Engineer: The target is a NUDIX domain-containing protein.
Target sequence: MGDTPVPYPVESLRDPETLLDRDAVAVERVARGLDAESYEARRERYEDIDGVVQLGVTDGDGRVLLQDWNGTGEWAPPGGTVDPGEDWAAAARRSAERLTGVSVGVDGAVLVEDLRFERRDGSASFSAYGVSFVLSLAETAPSFREDPTVAPGSRFSGGDAELAWVSAVPDDTNENHVDHVDLFLRFAGAD
Starting binder: MSYRELLKKRGEFLKALRIIKEQGAMSKKAIEEFEESLDPDDPESIEKLANFLESMEENGDYFI

Predicted complex (target, then binder):
């Protein structure tokens, strides 16, 4: 019996709006003002995806997987995009398994972000969702638990990307993701 | 068109840098160091920036 919180059980998620009224799921409303060029680039990128997911991959022993996905020396949770019409839990599983090469289970959702992107001149805006999931290793991979490495088939393979297990928020965590890491760590306990 | 082909155009290279700076995928210090390491006329810099953009897309950072 543990004191680790349980994520909202979601094996399938077709519509992230259903999470907005769930007491068990944190809700953040985030507004981002963008100059014209950045606004248009962001809007165009969202034409090809339904949204984004963030991945709280836990080893079940109080650790969460972080990634330095571009070799900059700053840690963040891994993430992914949701293809048009794709189940959001499936997108999370796919993204985690492609990165790690190990099987995971989707334990549930812990955060939904209602993202609003606004052109700074006030002429346009659009909204999107981000969903953060907790995932657990479905099968034990002793070498991955000891020394996590990017899977050979991942786009991150062969570059400067690194993976690490952490039990606390690292000092060199990307400032935009500190709260995400802190949240995932709350769900990372052994139970 | 691949990022590697696109970024050979100097205007596209500079645009990509502005977008990355606004996305928040790095601290201000990290992005300044990254930007200082790049030369739009250097093929190695084109590769480095293309890899960064591909990584940003794969990661799905909601600041993209």
């Amino acid at each position: 019996m543990g004191d680790t919180p349980v994520p909202y059980p979601v094996e399938s998620l077709r519509d992230p709006e259903t999470l907005l009224d769930r007491d068990a799921v944190a809700v953040e409303r985030v507004a981002r003002g963008l100059d014209a060029e950045s606004y248009e680039a962001r809007r165009e990128r969202y034409e090809d995806i339904d949204g984004v997911v963030q991945l709280g991959v836990t080893d079940g022993d109080g650790r969460v997987l972080l990634q330095d996905w571009n070799g900059t020396g700053e840690w963040a949770p891994p993430g992914g995009t949701v293809d048009p019409g794709e189940d959001w839990a499936a997108a999370a599983r796919r993204s985690a398994e492609r990165l790690t090469g190990v099987s995971v289970g989707v334990d549930g959702a812990v955060l939904v972000e209602d993202l609003r992107f606004e052109r700074r001149d006030g002429s346009a805006s659009f909204s999107a969702y981000g969903v953060s999931f907790v995932l657990s290793l479905a099968e034990t991979a002793p070498s991955f638990r000891e020394d996590p490495t990017v899977a050979p088939g991942s786009r991150f393979s062969g570059g400067d990307a690194e993976l690490a297990w952490v039990s606390a928020v690292p000092d060199d965590t990307n400032e935009n993701h500190v709260d995400h890491v802190d949240l995932f760590l709350r769900f990372a306990g052994a139970d | 068109m691949s990022y590697r082909e696109l970024l050979k155009k100097r205007g596209e290279f500079l645009k990509a840098l502005r977008i990355i700076k606004e996305q928040g995928a790095m601290s201000k210090k990290a992005i300044e160091e990254f930007e200082e390491s790049l030369d739009p006329d250097d093929p190695e810099s084109i590769e480095k920036l293309a890899n960064f953009l591909e990584s940003m897309e794969e990661n799905g950072d909601y600041f993209i």
The complexes here are built by a model and the effects on binding are computed from them, so nothing below has been measured. The first mutant carries three edits near the binder's C-terminus: E57R at the end of the last helix, and D61S and F63L in the loop that follows. What happens?

Analyst: Computed binding goes up, and all three edits are carried into the working design. At the start, E57 forms a salt bridge with the target's R45, D61 hydrogen-bonds to the target's H177, and F63 only grazes the target's R42. Afterwards, R57 pairs with the target's D48 and lies along R45, despite the like charge there. S61 hydrogen-bonds to the target's Q54 and to the backbone of P77, while its own backbone bonds to H177. L63 packs against the target's R45, Y46 and V52, and its backbone bonds to R42 and Y46. The likely reason is that the tail gains both polar and greasy contacts, but the edits came together, so none can claim the credit.

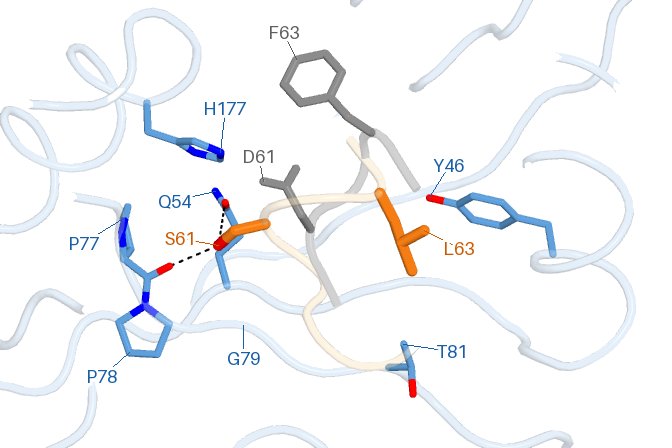
Edits F63L and D61S, with the old side chains in gray, the new ones in orange and the target's residues, including Y46, Q54, P77 and H177, in blue. The close-ups each come from a single predicted structure, whose polar contacts are dashed; the text goes by what most predictions agree on, which may be fewer bonds.

Engineer: Next is Y62A, in the same C-terminal loop. How does swapping a large aromatic for a methyl group turn out?

Analyst: The edit is predicted to boost binding, and A62 joins the working design. Y62 packs against the target's W69, and A62 still does, with far less bulk. Elsewhere the binder's K15 and K48 now pair with the target's E37 and D160, and F34 reaches the target's N70. One inference is that there is little room beside W69, so a small side chain lets the surroundings settle better.

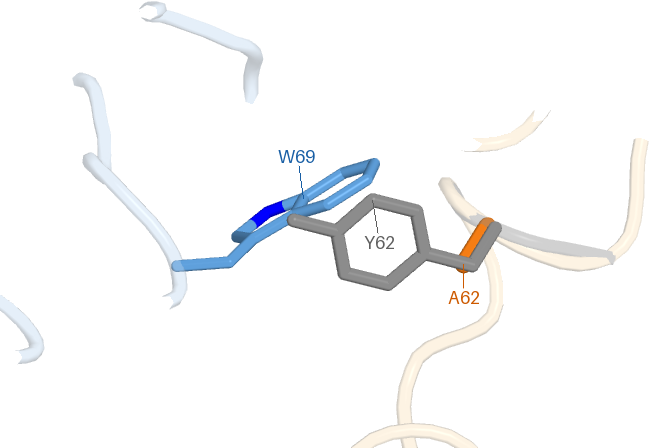
Edit Y62A beside the target's W69.

Engineer: Then A62V puts some of that bulk back at the same position. Does the extra greasy surface matter?

Analyst: Computed binding goes down, so A62 stays. V62 touches the target's W69 just as A62 does, but the salt bridges from K15 and K48 disappear, along with F34's contact with the target's N70. Together with the tyrosine result, this suggests that size is the problem at 62: both larger side chains fare worse than alanine, though both can reach W69.

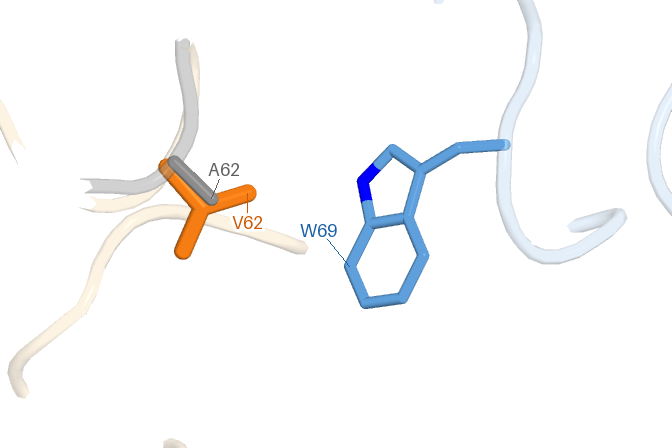
Edit A62V beside the target's W69.

Engineer: S37D is in the loop between the third and fourth helices. What does a new negative charge do there?

Analyst: It is predicted to boost binding, and D37 is kept. The contacts don't tell us why. Neither S37 nor D37 holds any steady contact with the target. Elsewhere I19 gains packing on the target's A41 and E33 on its T72, while salt bridges from K15, K48 and E58 are lost. Two of those, from K15 and K48, also vanished with A62V, which went the other way, so losing them can't by itself decide the outcome.

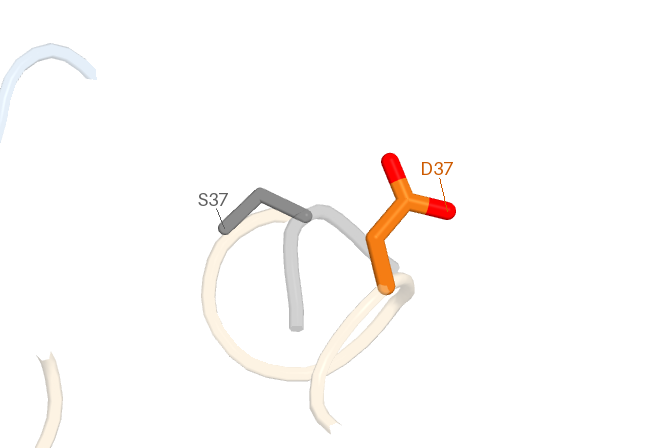
Edit S37D, with no target residue close enough to be drawn.

Engineer: Back to the C-terminal loop for S61K, a small polar side chain traded for a long charged one. How does the mutant do?

Analyst: Computed binding goes down by a wide margin, and S61 remains. In the working design, S61 hydrogen-bonds to the target's Q54 and to the backbone of P77 and P78, and its own backbone bonds to H177. K61 has none of these bonds; it lies against the target's W69, A76 and H177 instead. The probable cause is that lysine is too long to take serine's place in this close polar network.

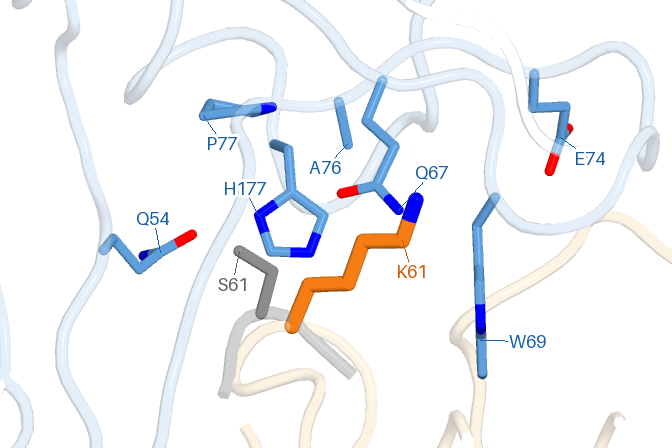
Edit S61K among target residues including Q54, W69, A76, P77 and H177.

Engineer: E33L is in the third helix. What follows from replacing an acid with a greasy side chain?

Analyst: Computed binding goes up, and L33 enters the working design. Both E33 and L33 pack on the target's T72, so the partner is unchanged and only the character of the side chain differs. Leucine has no charge to bury against T72, which plausibly makes the same contact cheaper. The one listed loss is a hydrogen bond from Q23's side chain to the backbone of the target's S38.

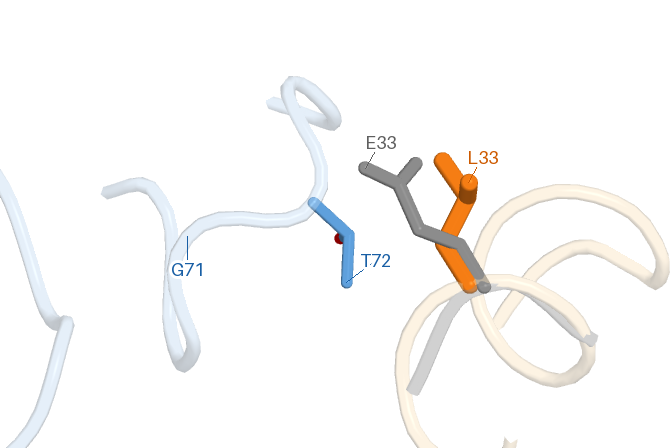
Edit E33L beside the target's G71 and T72.

Engineer: The following mutant has three edits: I19H in the second helix, with M56Y and R57D in the last. What do they do together?

Analyst: They are predicted to diminish binding heavily, and all three are dropped. I19 packs on the target's E37, S38 and A41, whereas H19 keeps only E37. M56 touches the target's W69 and F156, and Y56 keeps only W69. R57 loses its salt bridge with the target's D48 and its packing on R45 when it becomes D57, leaving just the backbone bond to R45. An acid facing D48 is an unfavorable match of charges, which may contribute, but the trial can't divide the blame among the three.

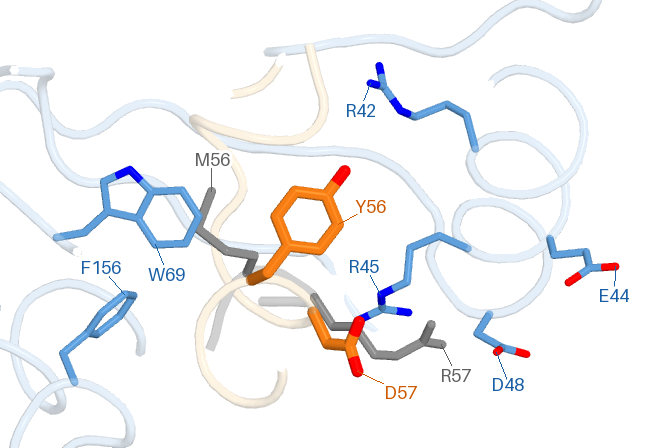
Edits R57D and M56Y near target residues including R45, D48, W69 and F156.

Engineer: K48Y is early in the last helix. Does an aromatic ring serve better than a lysine there?

Analyst: Computed binding goes down steeply, and K48 stays. The local contacts point the other way: K48 hardly meets the target's D160, while Y48 gains a hydrogen bond to the backbone of the target's N70. Elsewhere, though, L33 loses its packing on the target's T72 and F34 its packing on N70. Perhaps the bulky ring disturbs those neighbors, but the contacts alone don't settle it. A new hydrogen bond is no guarantee of a better design.

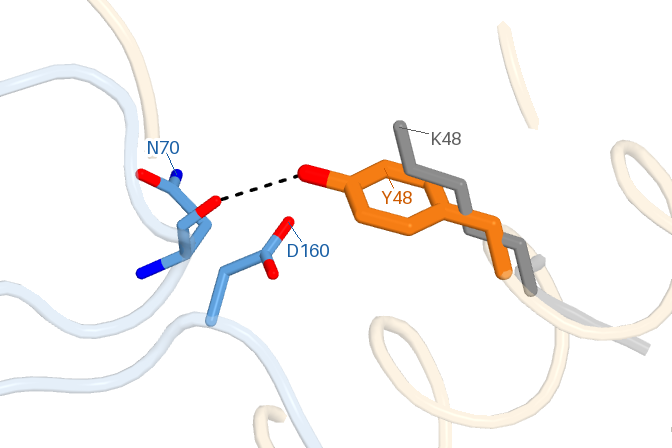
Edit K48Y near the target's N70 and D160.

Engineer: N59S shortens a polar side chain in the loop just after the last helix. How much does that change?

Analyst: A great deal: the edit is predicted to diminish binding strongly, and N59 is retained. N59 packs on both the target's W69 and F156, and S59 reaches only W69. The simplest inference is that serine is too small to span the two aromatics. M56 also lets go of F156, and gains elsewhere, such as a salt bridge from E58 to the target's R45, don't make up for it.

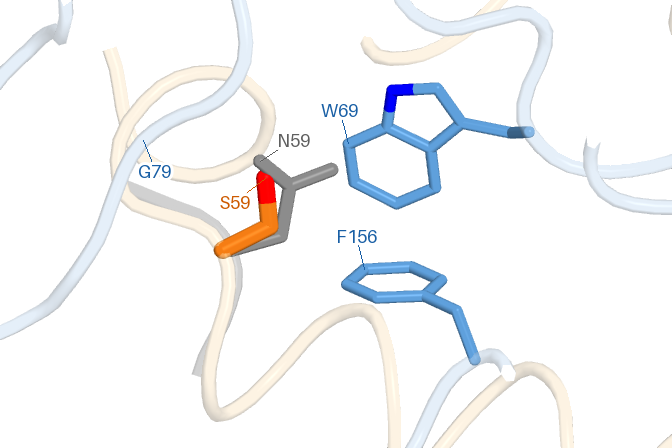
Edit N59S near the target's W69, G79 and F156.

Engineer: L33F returns to the third helix, exchanging one greasy side chain for a larger aromatic one. What is the result?

Analyst: Computed binding goes down sharply, and L33 is kept. L33 packs on the target's T72; F33 only skims T72 and G71. The binder's F34 also loses the target's N70, and S55 loses R155. Since leucine makes the firmer contact, phenylalanine is probably too large and rigid for this spot, greasy or not.

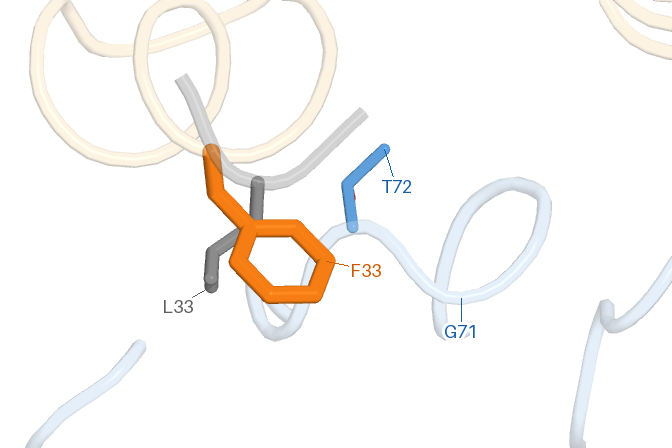
Edit L33F beside the target's G71 and T72.

Engineer: Another triple: Q23D at the end of the second helix, F34I in the third and S61T in the C-terminal loop. Where does it land?

Analyst: Computed binding goes down, and none of the three is carried forward. Locally this is a puzzle. D23 forms a salt bridge with the target's R42, which Q23 barely touched. I34 keeps the target's N70 and adds T72. T61 keeps all of S61's hydrogen bonds and packs on Q54, W69 and H177 as well. The salt bridge between the binder's E22 and the target's R120 is lost, but that is thin evidence, so the contacts don't really explain the drop, nor do they show which edit is responsible.

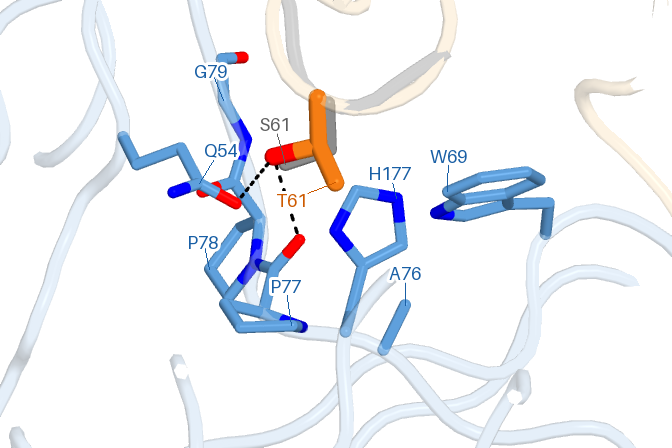
Edit S61T among target residues including Q54, W69, P77, P78 and H177.

Engineer: I19R is alone this time, in the second helix. Can a positive charge work beside the target's E37?

Analyst: It is predicted to diminish binding, so I19 stays. I19 packs on the target's E37, S38 and A41. R19 still lies against E37 but forms no salt bridge with it, and it loses S38 and A41. R18, next door, loses its own salt bridge with E37. A likely reason is that a long charged side chain is a poor substitute for a greasy one against A41.

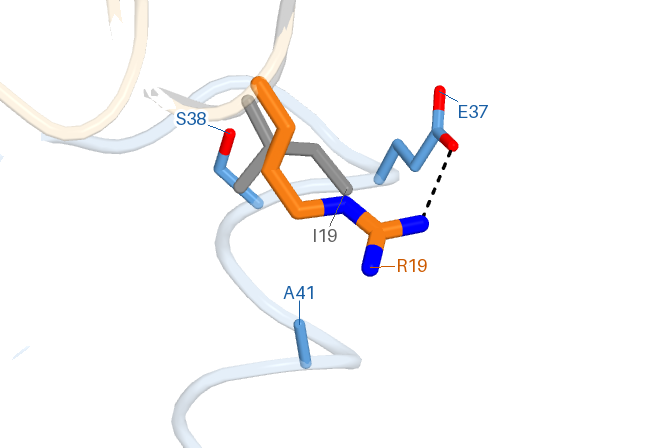
Edit I19R near the target's E37, S38 and A41.

Engineer: The next mutant combines A30W and L33Q in the third helix with E58D in the last. What comes of it?

Analyst: Computed binding goes down by a large amount, and all three are rejected. W30 trades A30's contact with the target's E74 for one with T72. Q33 has no steady contact at all, where L33 packed on T72. D58 keeps its salt bridge with the target's R155 but exchanges R98 for R45. Losing the greasy contact at 33 may well hurt, since polar glutamine has less to offer there, but the three edits can't be separated.

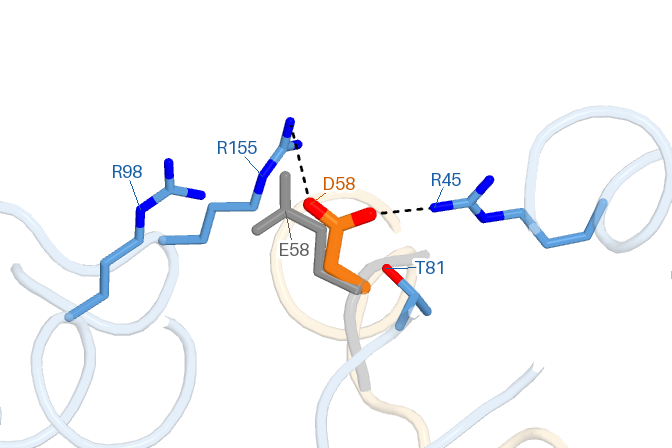
Edit E58D near the target's R45, T81, R98 and R155.

Engineer: S55D puts an acid in the last helix, close to the target's R155. Does the charge pay off?

Analyst: No, computed binding goes down and S55 remains. The expected pair does form: D55 makes a salt bridge with R155, and it packs on the target's W69 and F156. Even so, M26 loses W69, F34 loses N70 and M56 loses F156. One possible reason is the cost of placing a charge against two aromatic residues, which the salt bridge may not repay.

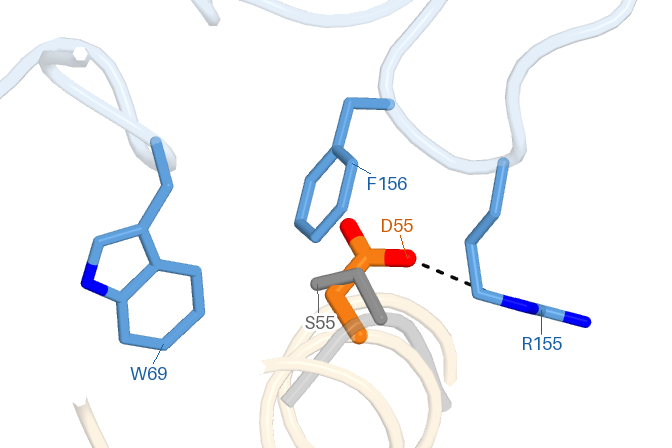
Edit S55D near the target's W69, R155 and F156.

Engineer: R18K, in the second helix, exchanges one positive side chain for another. Any difference?

Analyst: Computed binding stays about level, and R18 is kept because the edit brings no gain. Both R18 and K18 form a salt bridge with the target's E37, so the positive charge is probably what counts here, more than the exact side chain. Salt bridges from E22 to the target's R120 and from E58 to R98 drop out of the model, without a clear effect on the outcome.

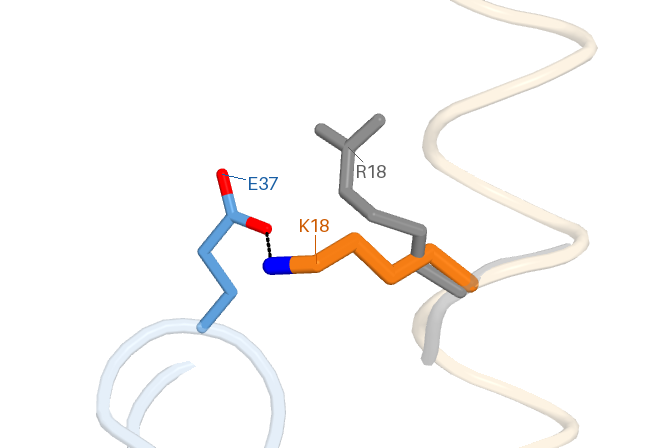
Edit R18K beside the target's E37.

Engineer: I64F changes the binder's very last residue. How does a larger greasy side chain do there?

Analyst: It is predicted to diminish binding severely, and I64 stays. In the working design, I64 packs on the target's L115 and H177, and its backbone bonds to R32. With F64, the model no longer settles on a trustworthy placement, so there are no new contacts to interpret. A reasonable guess is that the larger ring doesn't fit where isoleucine does.

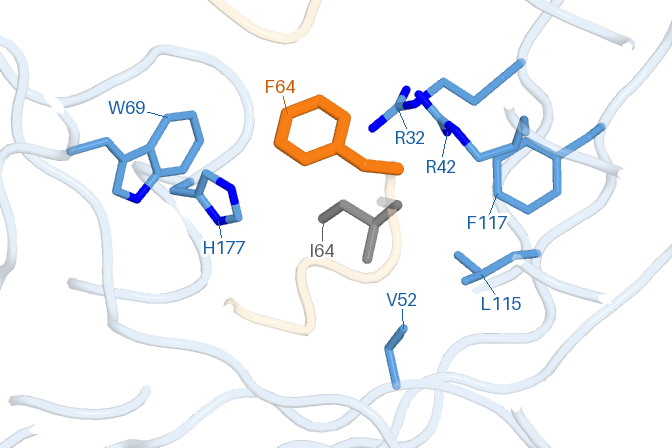
Edit I64F, laid onto the earlier design's pose, near target residues including R32, L115 and H177.

Engineer: Which design comes out on top overall?

Analyst: The one that took its last change at E33L. It differs from the start by E33L, S37D, E57R, D61S, Y62A and F63L, and its computed binding is far above the starting design's.
Best design: MSYRELLKKRGEFLKALRIIKEQGAMSKKAIELFEEDLDPDDPESIEKLANFLESMRENGSALI

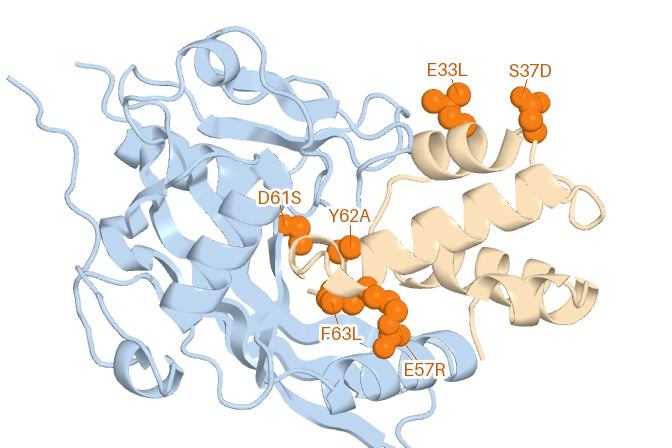
The whole final complex, with the target in pale blue, the binder in pale orange and the side chains that differ from the start as orange spheres.

Engineer: So what does this target want from a binder?

Analyst: The predictions favor a closely fitted C-terminal tail. Position 61 wants a small polar side chain, serine, to bond with the target's Q54 and the backbone around P77; lysine is much worse, and threonine is unproven because it came with other edits. Position 62 wants alanine beside W69, not valine or tyrosine. Position 64 wants isoleucine rather than phenylalanine. L63 and R57 make good contacts in the best design, but they arrived together with S61, so their separate worth is unknown.

In the helices, position 33 wants leucine against T72: glutamate and phenylalanine both do worse. Position 19 favors isoleucine over arginine, position 18 a positive charge facing E37, and position 55 serine over aspartate. Just past the last helix, N59 should stay, as it bridges W69 and F156. K48 and D37 are also favored, for reasons the contacts leave unclear.

What to avoid is extra bulk in tight places, and charge where a small or greasy side chain already fits. Above all, don't judge an edit by a single new bond: Y48 and D55 each gained one, and both are predicted to bind worse.